Designing a minibinder against prefoldin subunit beta

A lone arginine stands out among the leucines and glutamines of the binding site on prefoldin subunit beta from Candidatus Bathyarchaeota archaeon. The site runs along the target's helices and into the loops at both ends of its chain. Our binder is a helical protein of 73 residues.

Target sequence: MKLLSSIEELPVETQHKLLRLQDLQERLKVITIRKSQYENELHEIQETIAELNNISDETPIYKSTGYVLVRVSRDKILNELNDKKDTLELHIKTLARQESVARAQIQELQKDLTTDLKFLSLSKSSGSR

Starting binder: SSIELNPEEQEVADEAEERVKEDGDPDTIVDLLMDALDKMKKASEENDSAKFRKALIKVIVLLLYLVENSSSD

Modelled complex:
Amino acid sequence: MKLLSSIEELPVETQHKLLRLQDLQERLKVITIRKSQYENELHEIQETIAELNNISDETPIYKSTGYVLVRVSRDKILNELNDKKDTLELHIKTLARQESVARAQIQELQKDLTTDLKFLSLSKSSGSR
Amino acid sequence: SSIELNPEEQEVADEAEERVKEDGDPDTIVDLLMDALDKMKKASEENDSAKFRKALIKVIVLLLYLVENSSSD
């Protein structure tokens, strides 16, 4: 009995729940990876802002372009980093919301499946052993 | 675009099918289903998609066998 060709023998509602669980879990994985990437970038930016706030406006600051270093204004780079920080914080908040929703939907579907299985168990193994 | 199994996932499906064929008692199948659902929940909490998918495949196999046997009682 092949798994893919046999799944259609399940009740349509159960098929829908199983496929939706797989979809939600894949979405949750993507959300969590993306959130972690933003959190890491945010951490690096916060450390850089803290360091820049501990030096004078007169201290020369250089930004790497990969091949060369370019002198930049401390105030300009701080403004850019603070704007980036605010953007990252908003992205992380949105992803945390999406993560919470996905986890709640997964939990509800798993609860529904558990309930369905308990009904099947009662109808099949009534009188227990 | 649907559910396609890699070799490791196919092994999970084959093992579950062999287990059911050797001991197809409905009470045993329900116990195995409850265990697989618990593993699925734990995999989701760990955000481990590979482990989650393996547990889901096991649930599907066990459900197919349970439904087939319960309808022909």

All structures and outcomes here are computed by a model, and none has been verified by measurement. Each step makes one or more replacements in the template, meaning the best design so far, and is judged against it.

Step 1. Once E68R is introduced, the predicted interaction with the target strengthens. The glutamate, on binder helix 3, has no lasting contact, whereas arginine hydrogen-bonds to target S6 and forms a salt bridge with target E9. Placing a positive charge beside that acidic residue is the likely benefit. E68R enters the template.

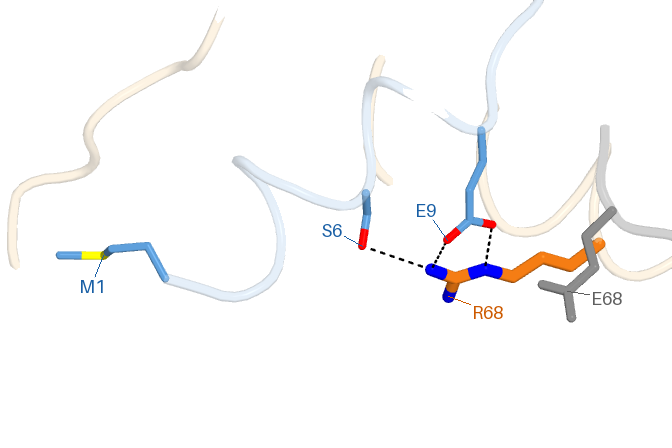
E68R near target S6 and E9, with the old side chain gray, the new one orange and target residues blue. These views use one predicted model apiece and draw its polar contacts as dashes; the text counts only contacts that most of the models share.

Step 2. S49F is expected to leave the complex about as strong as before. Serine, early in helix 3, touches only target K29, while the ring also lies against Q25, L28 and T32. Hydrogen bonds shift elsewhere, with losses to target S125 and T32 and a gain at R103, which may offset the broader packing. We keep serine.

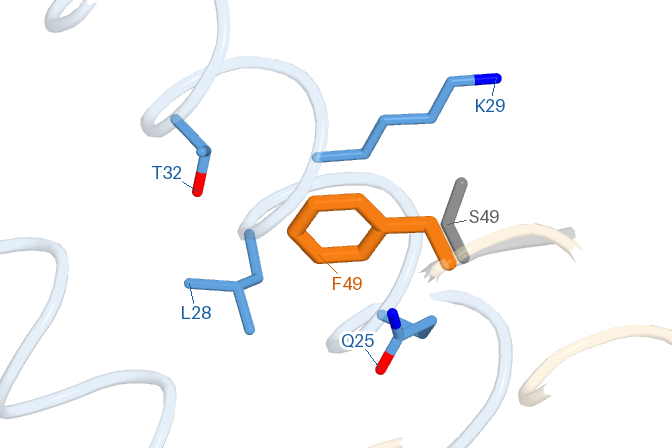
S49F with target Q25, L28, K29 and T32.

Step 3. F52Q is a large predicted regression from the template. The phenylalanine on helix 3 rests against target L21 and Q25, and with glutamine the model cannot place the binder reliably. Since this is a single replacement, we can infer that the ring's broad nonpolar face helps seat the binder. F52 stays.

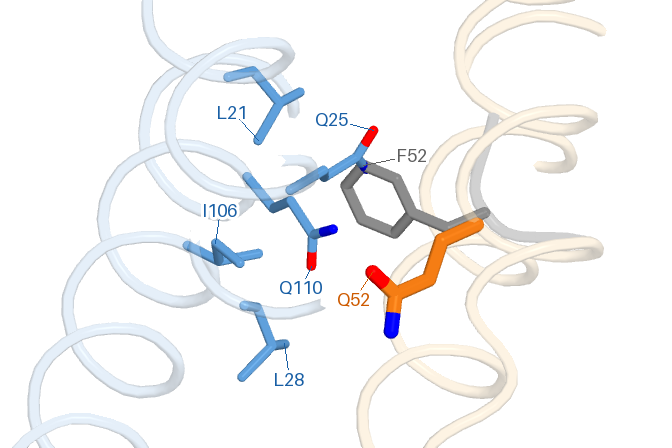
F52Q with target L21, Q25, I106 and Q110.

Step 4. Predicted affinity following L37F+L56V+L64H falls sharply. In the template, L37 on helix 2 meets target T114 and L117; on helix 3, L56 meets target L18 and Q22, and L64 meets S6 and L10. The variant has no dependable pose. One leucine grows, one shrinks and one turns polar, so we discard the set without knowing which does the damage.

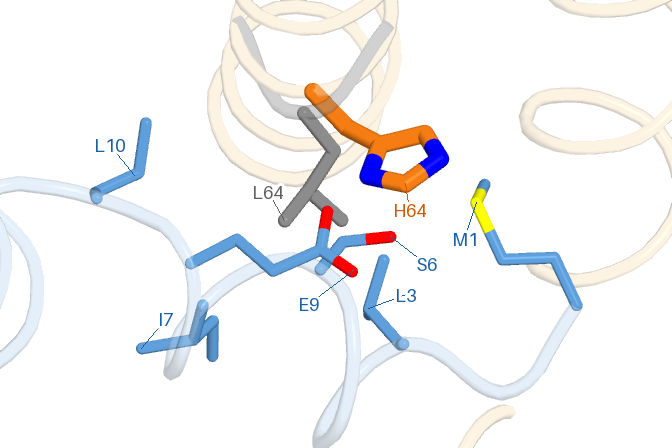
L64H with target S6, E9 and L10.

Step 5. In a word, the prediction for L5T+S49M+S70K is better. Threonine in the binder's opening loop keeps the leucine's contact with target L3 and adds a hydrogen bond to the backbone of target M1. The longer side chain at 49 moves from target K29 to Q25 and E26. Lysine at the end of helix 3 still lies against target K124 but loses serine's hydrogen bond. The credit cannot be divided, and all three enter the template.

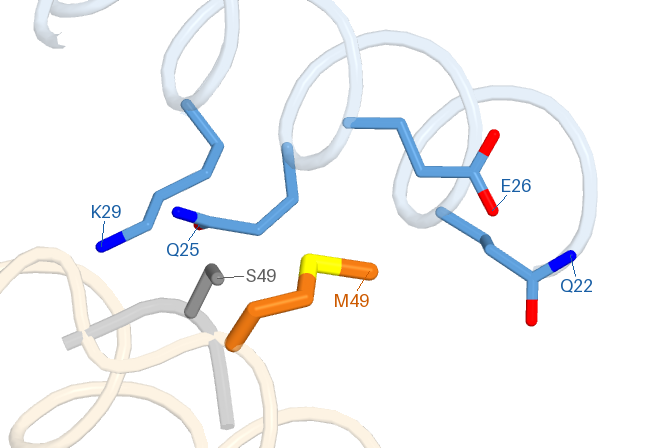
S49M with target Q25, E26 and K29.

Step 6. S1L+K41N+L64N greatly impairs modelled binding. The binder's first residue, formerly a glancing contact, now packs against target Q15 and L19 and makes a backbone hydrogen bond with I7. Asparagine at 41 on helix 2 sits closer against target Q110. However, position 64 trades target S6 and L10 for I7, and binder T5 loses its bond to M1. The binder seems to shift into a poorer fit, and the template stands.

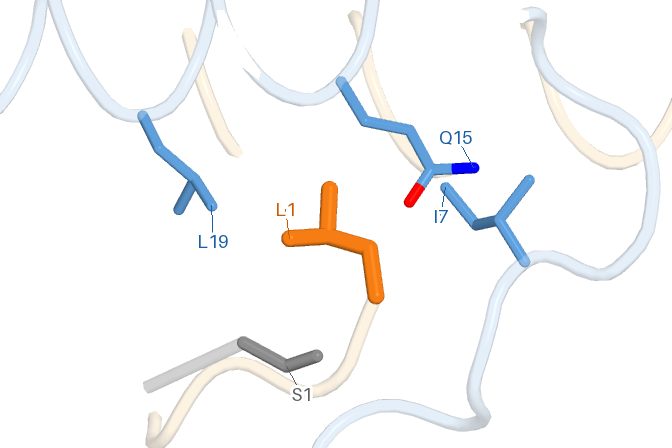
S1L with target I7, Q15 and L19, the old binder laid onto the new pose.

Step 7. Once F52N+R53H+L66D is introduced, the computed interaction weakens greatly. All three lie on helix 3. Asparagine hydrogen-bonds to target Q25 but gives up the ring's packing on L21 and Q22. Histidine loses arginine's hydrogen bond to target Q22, and aspartate only grazes target S121, where leucine lay against both it and K124. Step 3 makes the missing ring a suspect, though the other losses may count too. None is kept.

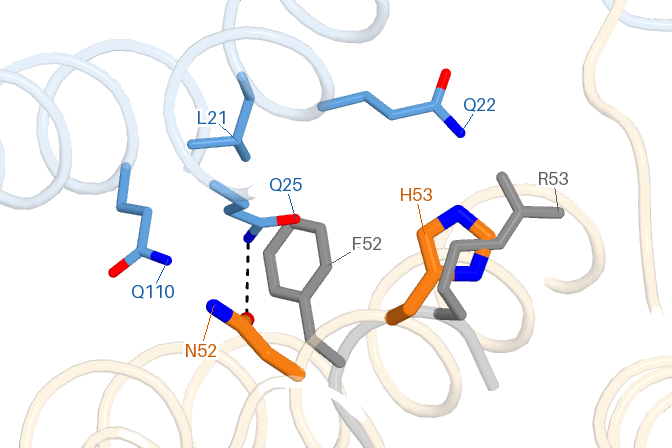
F52N+R53H with target L21, Q22 and Q25.

Step 8. S2A+D25E+R53G is expected to weaken the complex. The two loop positions, 2 and 25, have little or no target contact in either form. Glycine at 53 removes the hydrogen bond and packing with target Q22, and glycine also tends to destabilize helices. That makes it the likeliest cause, though it is not tested alone. We drop the set.

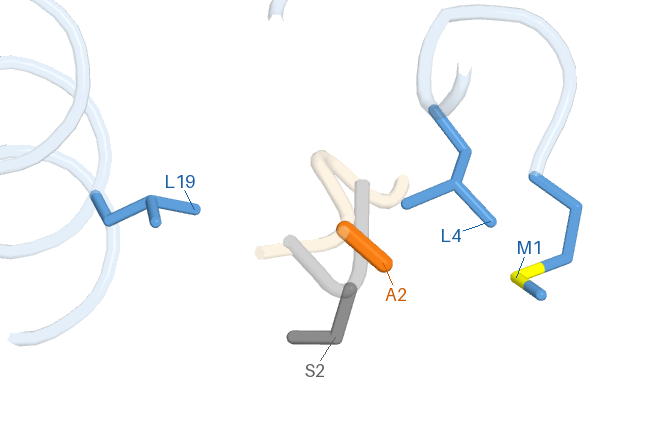
S2A with target M1, L4 and L19.

Step 9. L37I+L64Q+K70Y brings no clear predicted change from the template. Isoleucine keeps the contact with target L117. Glutamine at 64 gives up target L10 but hydrogen-bonds to S6 and E9, so this position can apparently accept a polar side chain that finds partners. Tyrosine keeps target K124, and adds packing on L120 and a hydrogen bond to its backbone. With no net gain, the template stands.

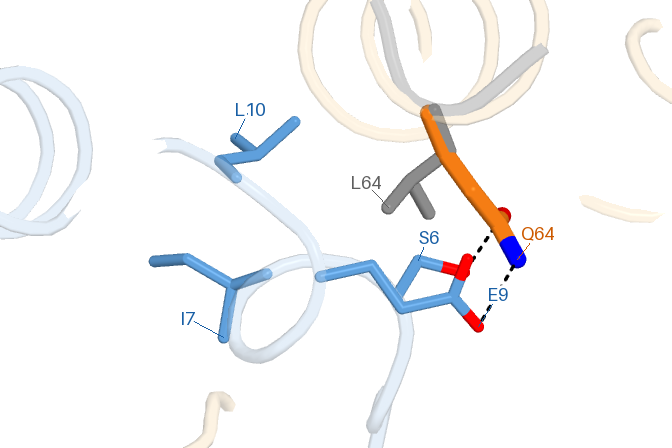
L64Q with target S6, E9 and L10.

Step 10. Predicted affinity following D27E+F52W+I57V decreases. Position 27 on helix 2 loses a faint contact with target S125, and valine on helix 3 still meets target L3. Tryptophan retains the packing on target L21, Q22 and Q25 and adds a hydrogen bond to Q25. Nearby, binder M40, S44 and N47 each lose a contact, perhaps because the larger ring crowds these surroundings. The set is discarded.

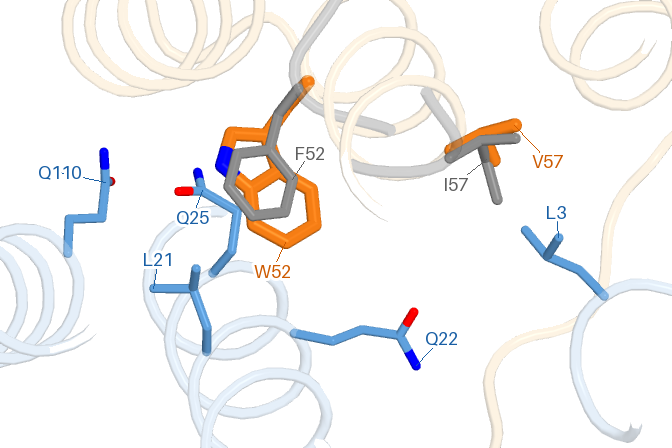
F52W+I57V with target L3, L21, Q22 and Q25.

Step 11. For S44L+F52W+L56F, the model's one-word verdict is better. Serine at 44 on helix 2 hydrogen-bonds to target Q25 and Q110; leucine instead packs against R103, I106 and Q107, with a backbone hydrogen bond to R103. Tryptophan keeps target L21 and Q25, reaches I106 and hydrogen-bonds to Q110. Phenylalanine at 56 adds target L21 to L18 and Q22. Together they appear to fill the space between two target helices. Compared with step 10, this suggests that tryptophan's value depends on its neighbors. All three enter the template.

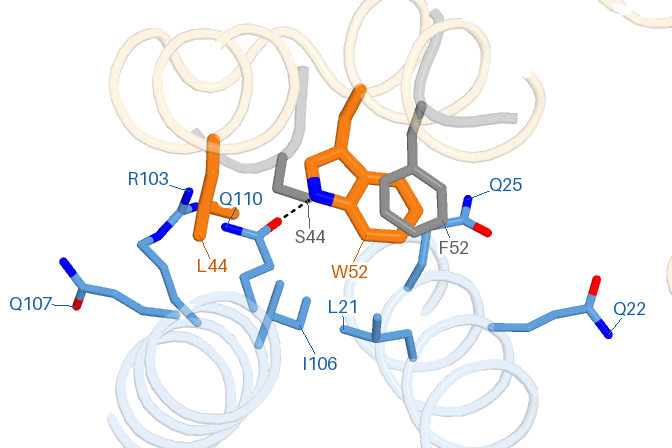
F52W+S44L with target L21, Q25, R103, I106 and Q110.

Step 12. E45K+N47G+L64I hardly moves predicted binding. Position 45 on helix 2 stays clear of the target with either charge. Glycine in the following loop loses a hydrogen bond to target R103, which therefore seems dispensable, and isoleucine reproduces leucine's packing on target S6 and L10. The template is unchanged.

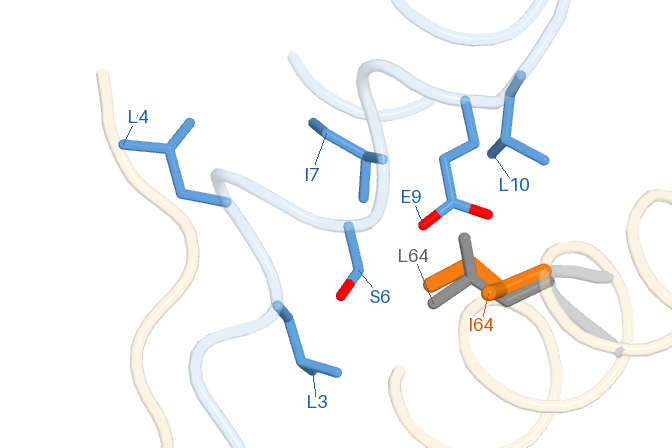
L64I with target S6 and L10.

Step 13. Once R68N is introduced, the modelled interaction stays much the same. The salt bridge with target E9 becomes a hydrogen bond. This refines step 1: what seems to matter is offering E9 a hydrogen-bond donor, charged or not. We keep arginine.

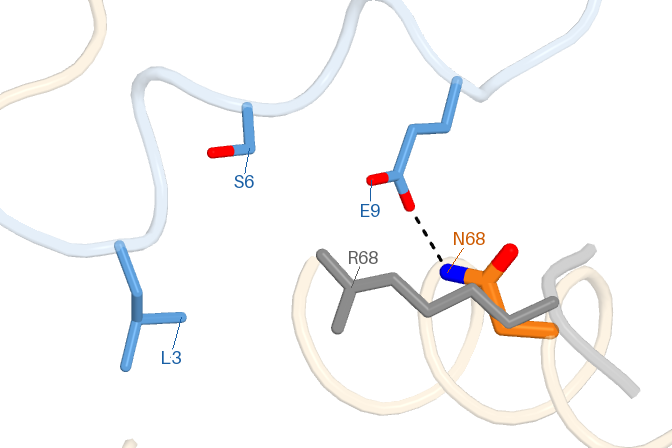
R68N with target S6 and E9.

Step 14. E4Q+V30Y+R68N is expected to leave the complex essentially unchanged. Loop position 4 only brushes target Q22 in either form, and tyrosine on helix 2 meets target S121 just as valine does. Asparagine again hydrogen-bonds to target E9 in place of the salt bridge. No new partner is reached, and nothing is carried forward.

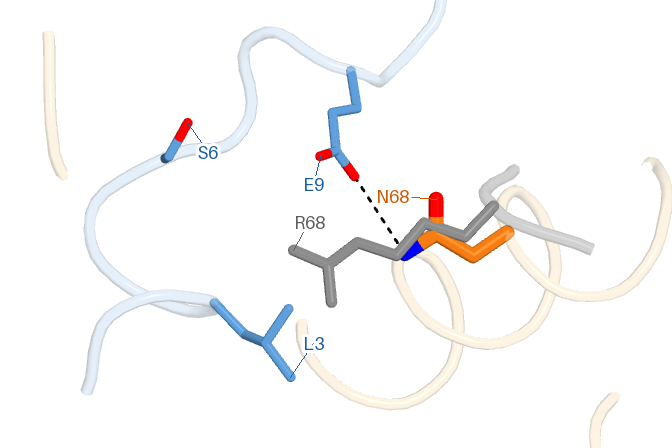
R68N with target L3, S6 and E9.

Step 15. V30K+M49F+L66V is a predicted improvement on the template. Lysine leaves target S121 to lie along K118 and L122 and hydrogen-bond to the K118 backbone, at the end of a helix, where exposed carbonyls suit a positive group. Phenylalanine extends methionine's contact with target L28 to Q25, K29 and T32. Valine meets target L120 and L122, whereas L66 has by now lost steady contact. The binder's opening loop also gains backbone hydrogen bonds with target K2 and L4. F49 made no clear difference in step 2, so we cannot single it out. All three enter the template.

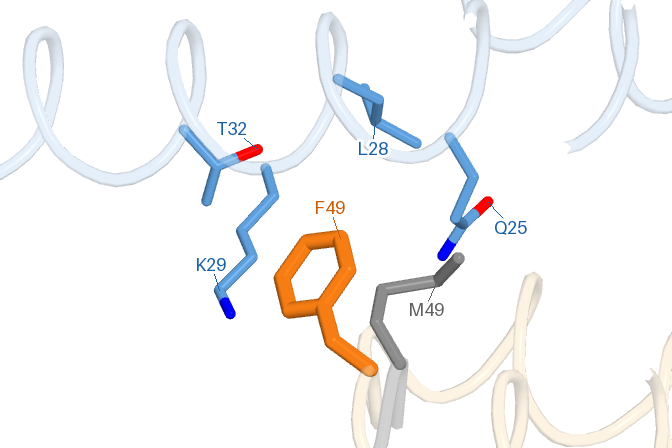
M49F with target Q25, L28, K29 and T32.

Step 16. Predicted affinity following R19I is maintained. Neither side chain at this helix 1 position has a lasting target contact, which probably explains the indifference. Arginine stays.

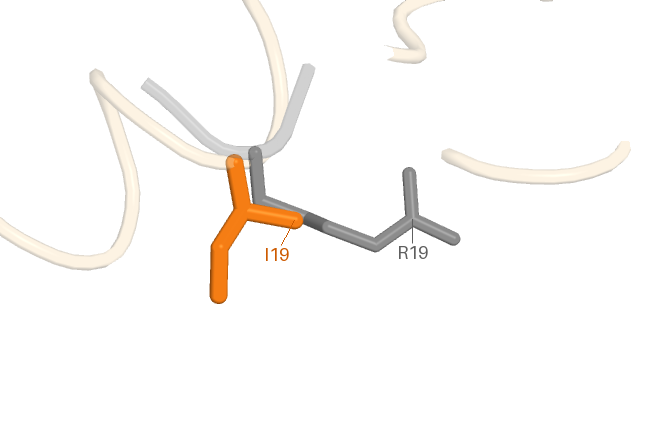
R19I, with no target residue close enough to be drawn.

Step 17. Summed up in a word, P26I+M34L+N47G is predicted to be neutral. On helix 2, position 26 swaps a faint contact with target L122 for one with K124, and leucine at 34 keeps target K118 but loses L117. Glycine again removes the hydrogen bond to target R103 at no evident cost. The template stands.

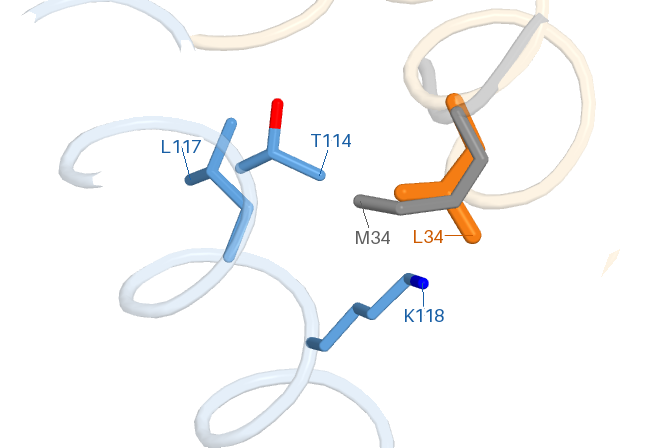
M34L with target T114, L117 and K118.

Step 18. S1Q+N6H+L44F has little effect on computed binding. In the opening loop, glutamine settles against target L19, and histidine loses a slight touch on target M1. Phenylalanine keeps leucine's packing partners and adds target L28 and Q110. The loop's backbone bonds to target K2 and L4 disappear, possibly cancelling that gain. We keep none of these.

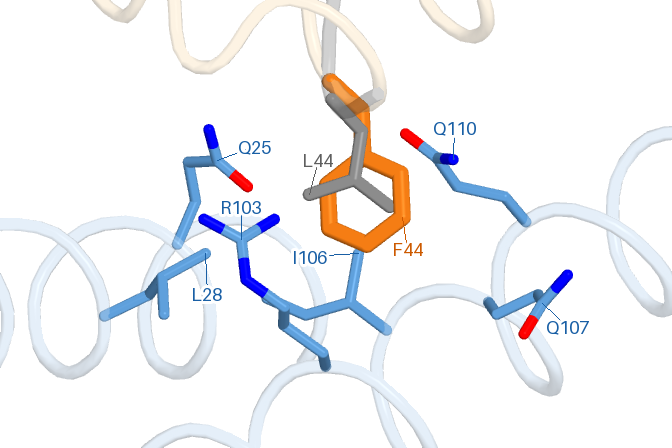
L44F with target L28, R103, I106, Q107 and Q110.

Step 19. Once P26Y+I29M+K30L is introduced, the predicted interaction is about the same. Tyrosine, in place of a proline that grazes target L122, packs against K124, while position 29 on helix 2 stays out of contact. Leucine at 30 gives up target K118 and L122 for S121. Lysine's backbone bond thus looks replaceable, at least in this combination. The template is retained.

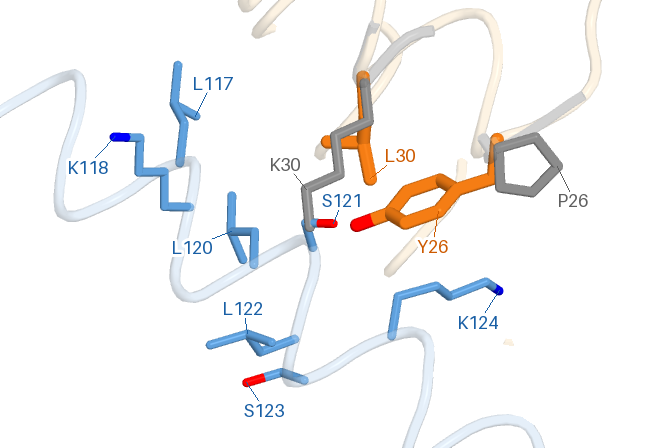
K30L+P26Y with target K118, S121, L122 and K124.

The best design is the one from step 15, carrying L5T+V30K+S44L+S49F+F52W+L56F+L66V+E68R+S70K. It is predicted to bind far better than the starting binder, and the model is confident of its interface.

Final binder: SSIETNPEEQEVADEAEERVKEDGDPDTIKDLLMDALDKMKKALEENDFAKWRKAFIKVIVLLLYVVRNKSSD

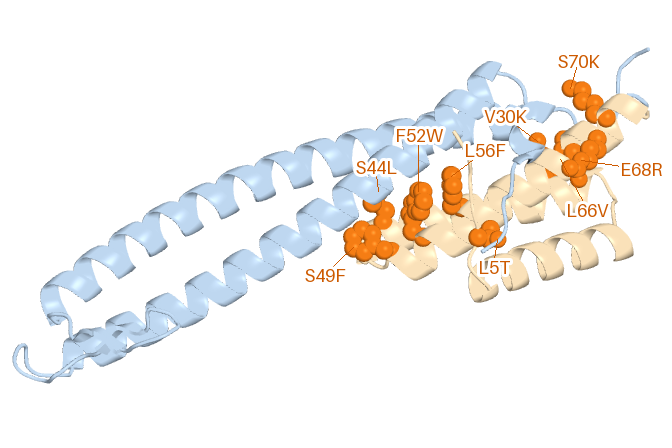
The whole final complex, with the target pale blue, the binder pale orange and side chains that differ from the start as orange spheres.

What does this target want? Above all, the predictions favor an aromatic ring at binder position 52, against target L21 and Q25. Tryptophan is favored there when accompanied by leucine at 44, against target R103 and I106, and phenylalanine at 56, against target L18 and L21. Nonpolar side chains continue the interface, with binder 33, 34 and 37 on target L117, 60 on L18, and 63, 64 and 67 on L10.

At the edges, the predictions favor a hydrogen-bond donor at binder 68 for target E9 and the retention of arginine at 53 for target Q22. Threonine at 5, lysine at 30 and 70, phenylalanine at 49 and valine at 66 belong to favorable sets, although their separate worth is unproven. Binder positions 19, 26, 29, 45 and 47 appear tolerant.

The predictions argue against a polar amide at 52 and against glutamate at 68. Less certainly, they disfavor glycine or histidine at 53, histidine or asparagine at 64, aspartate at 66, and reshaping several packed leucines at once.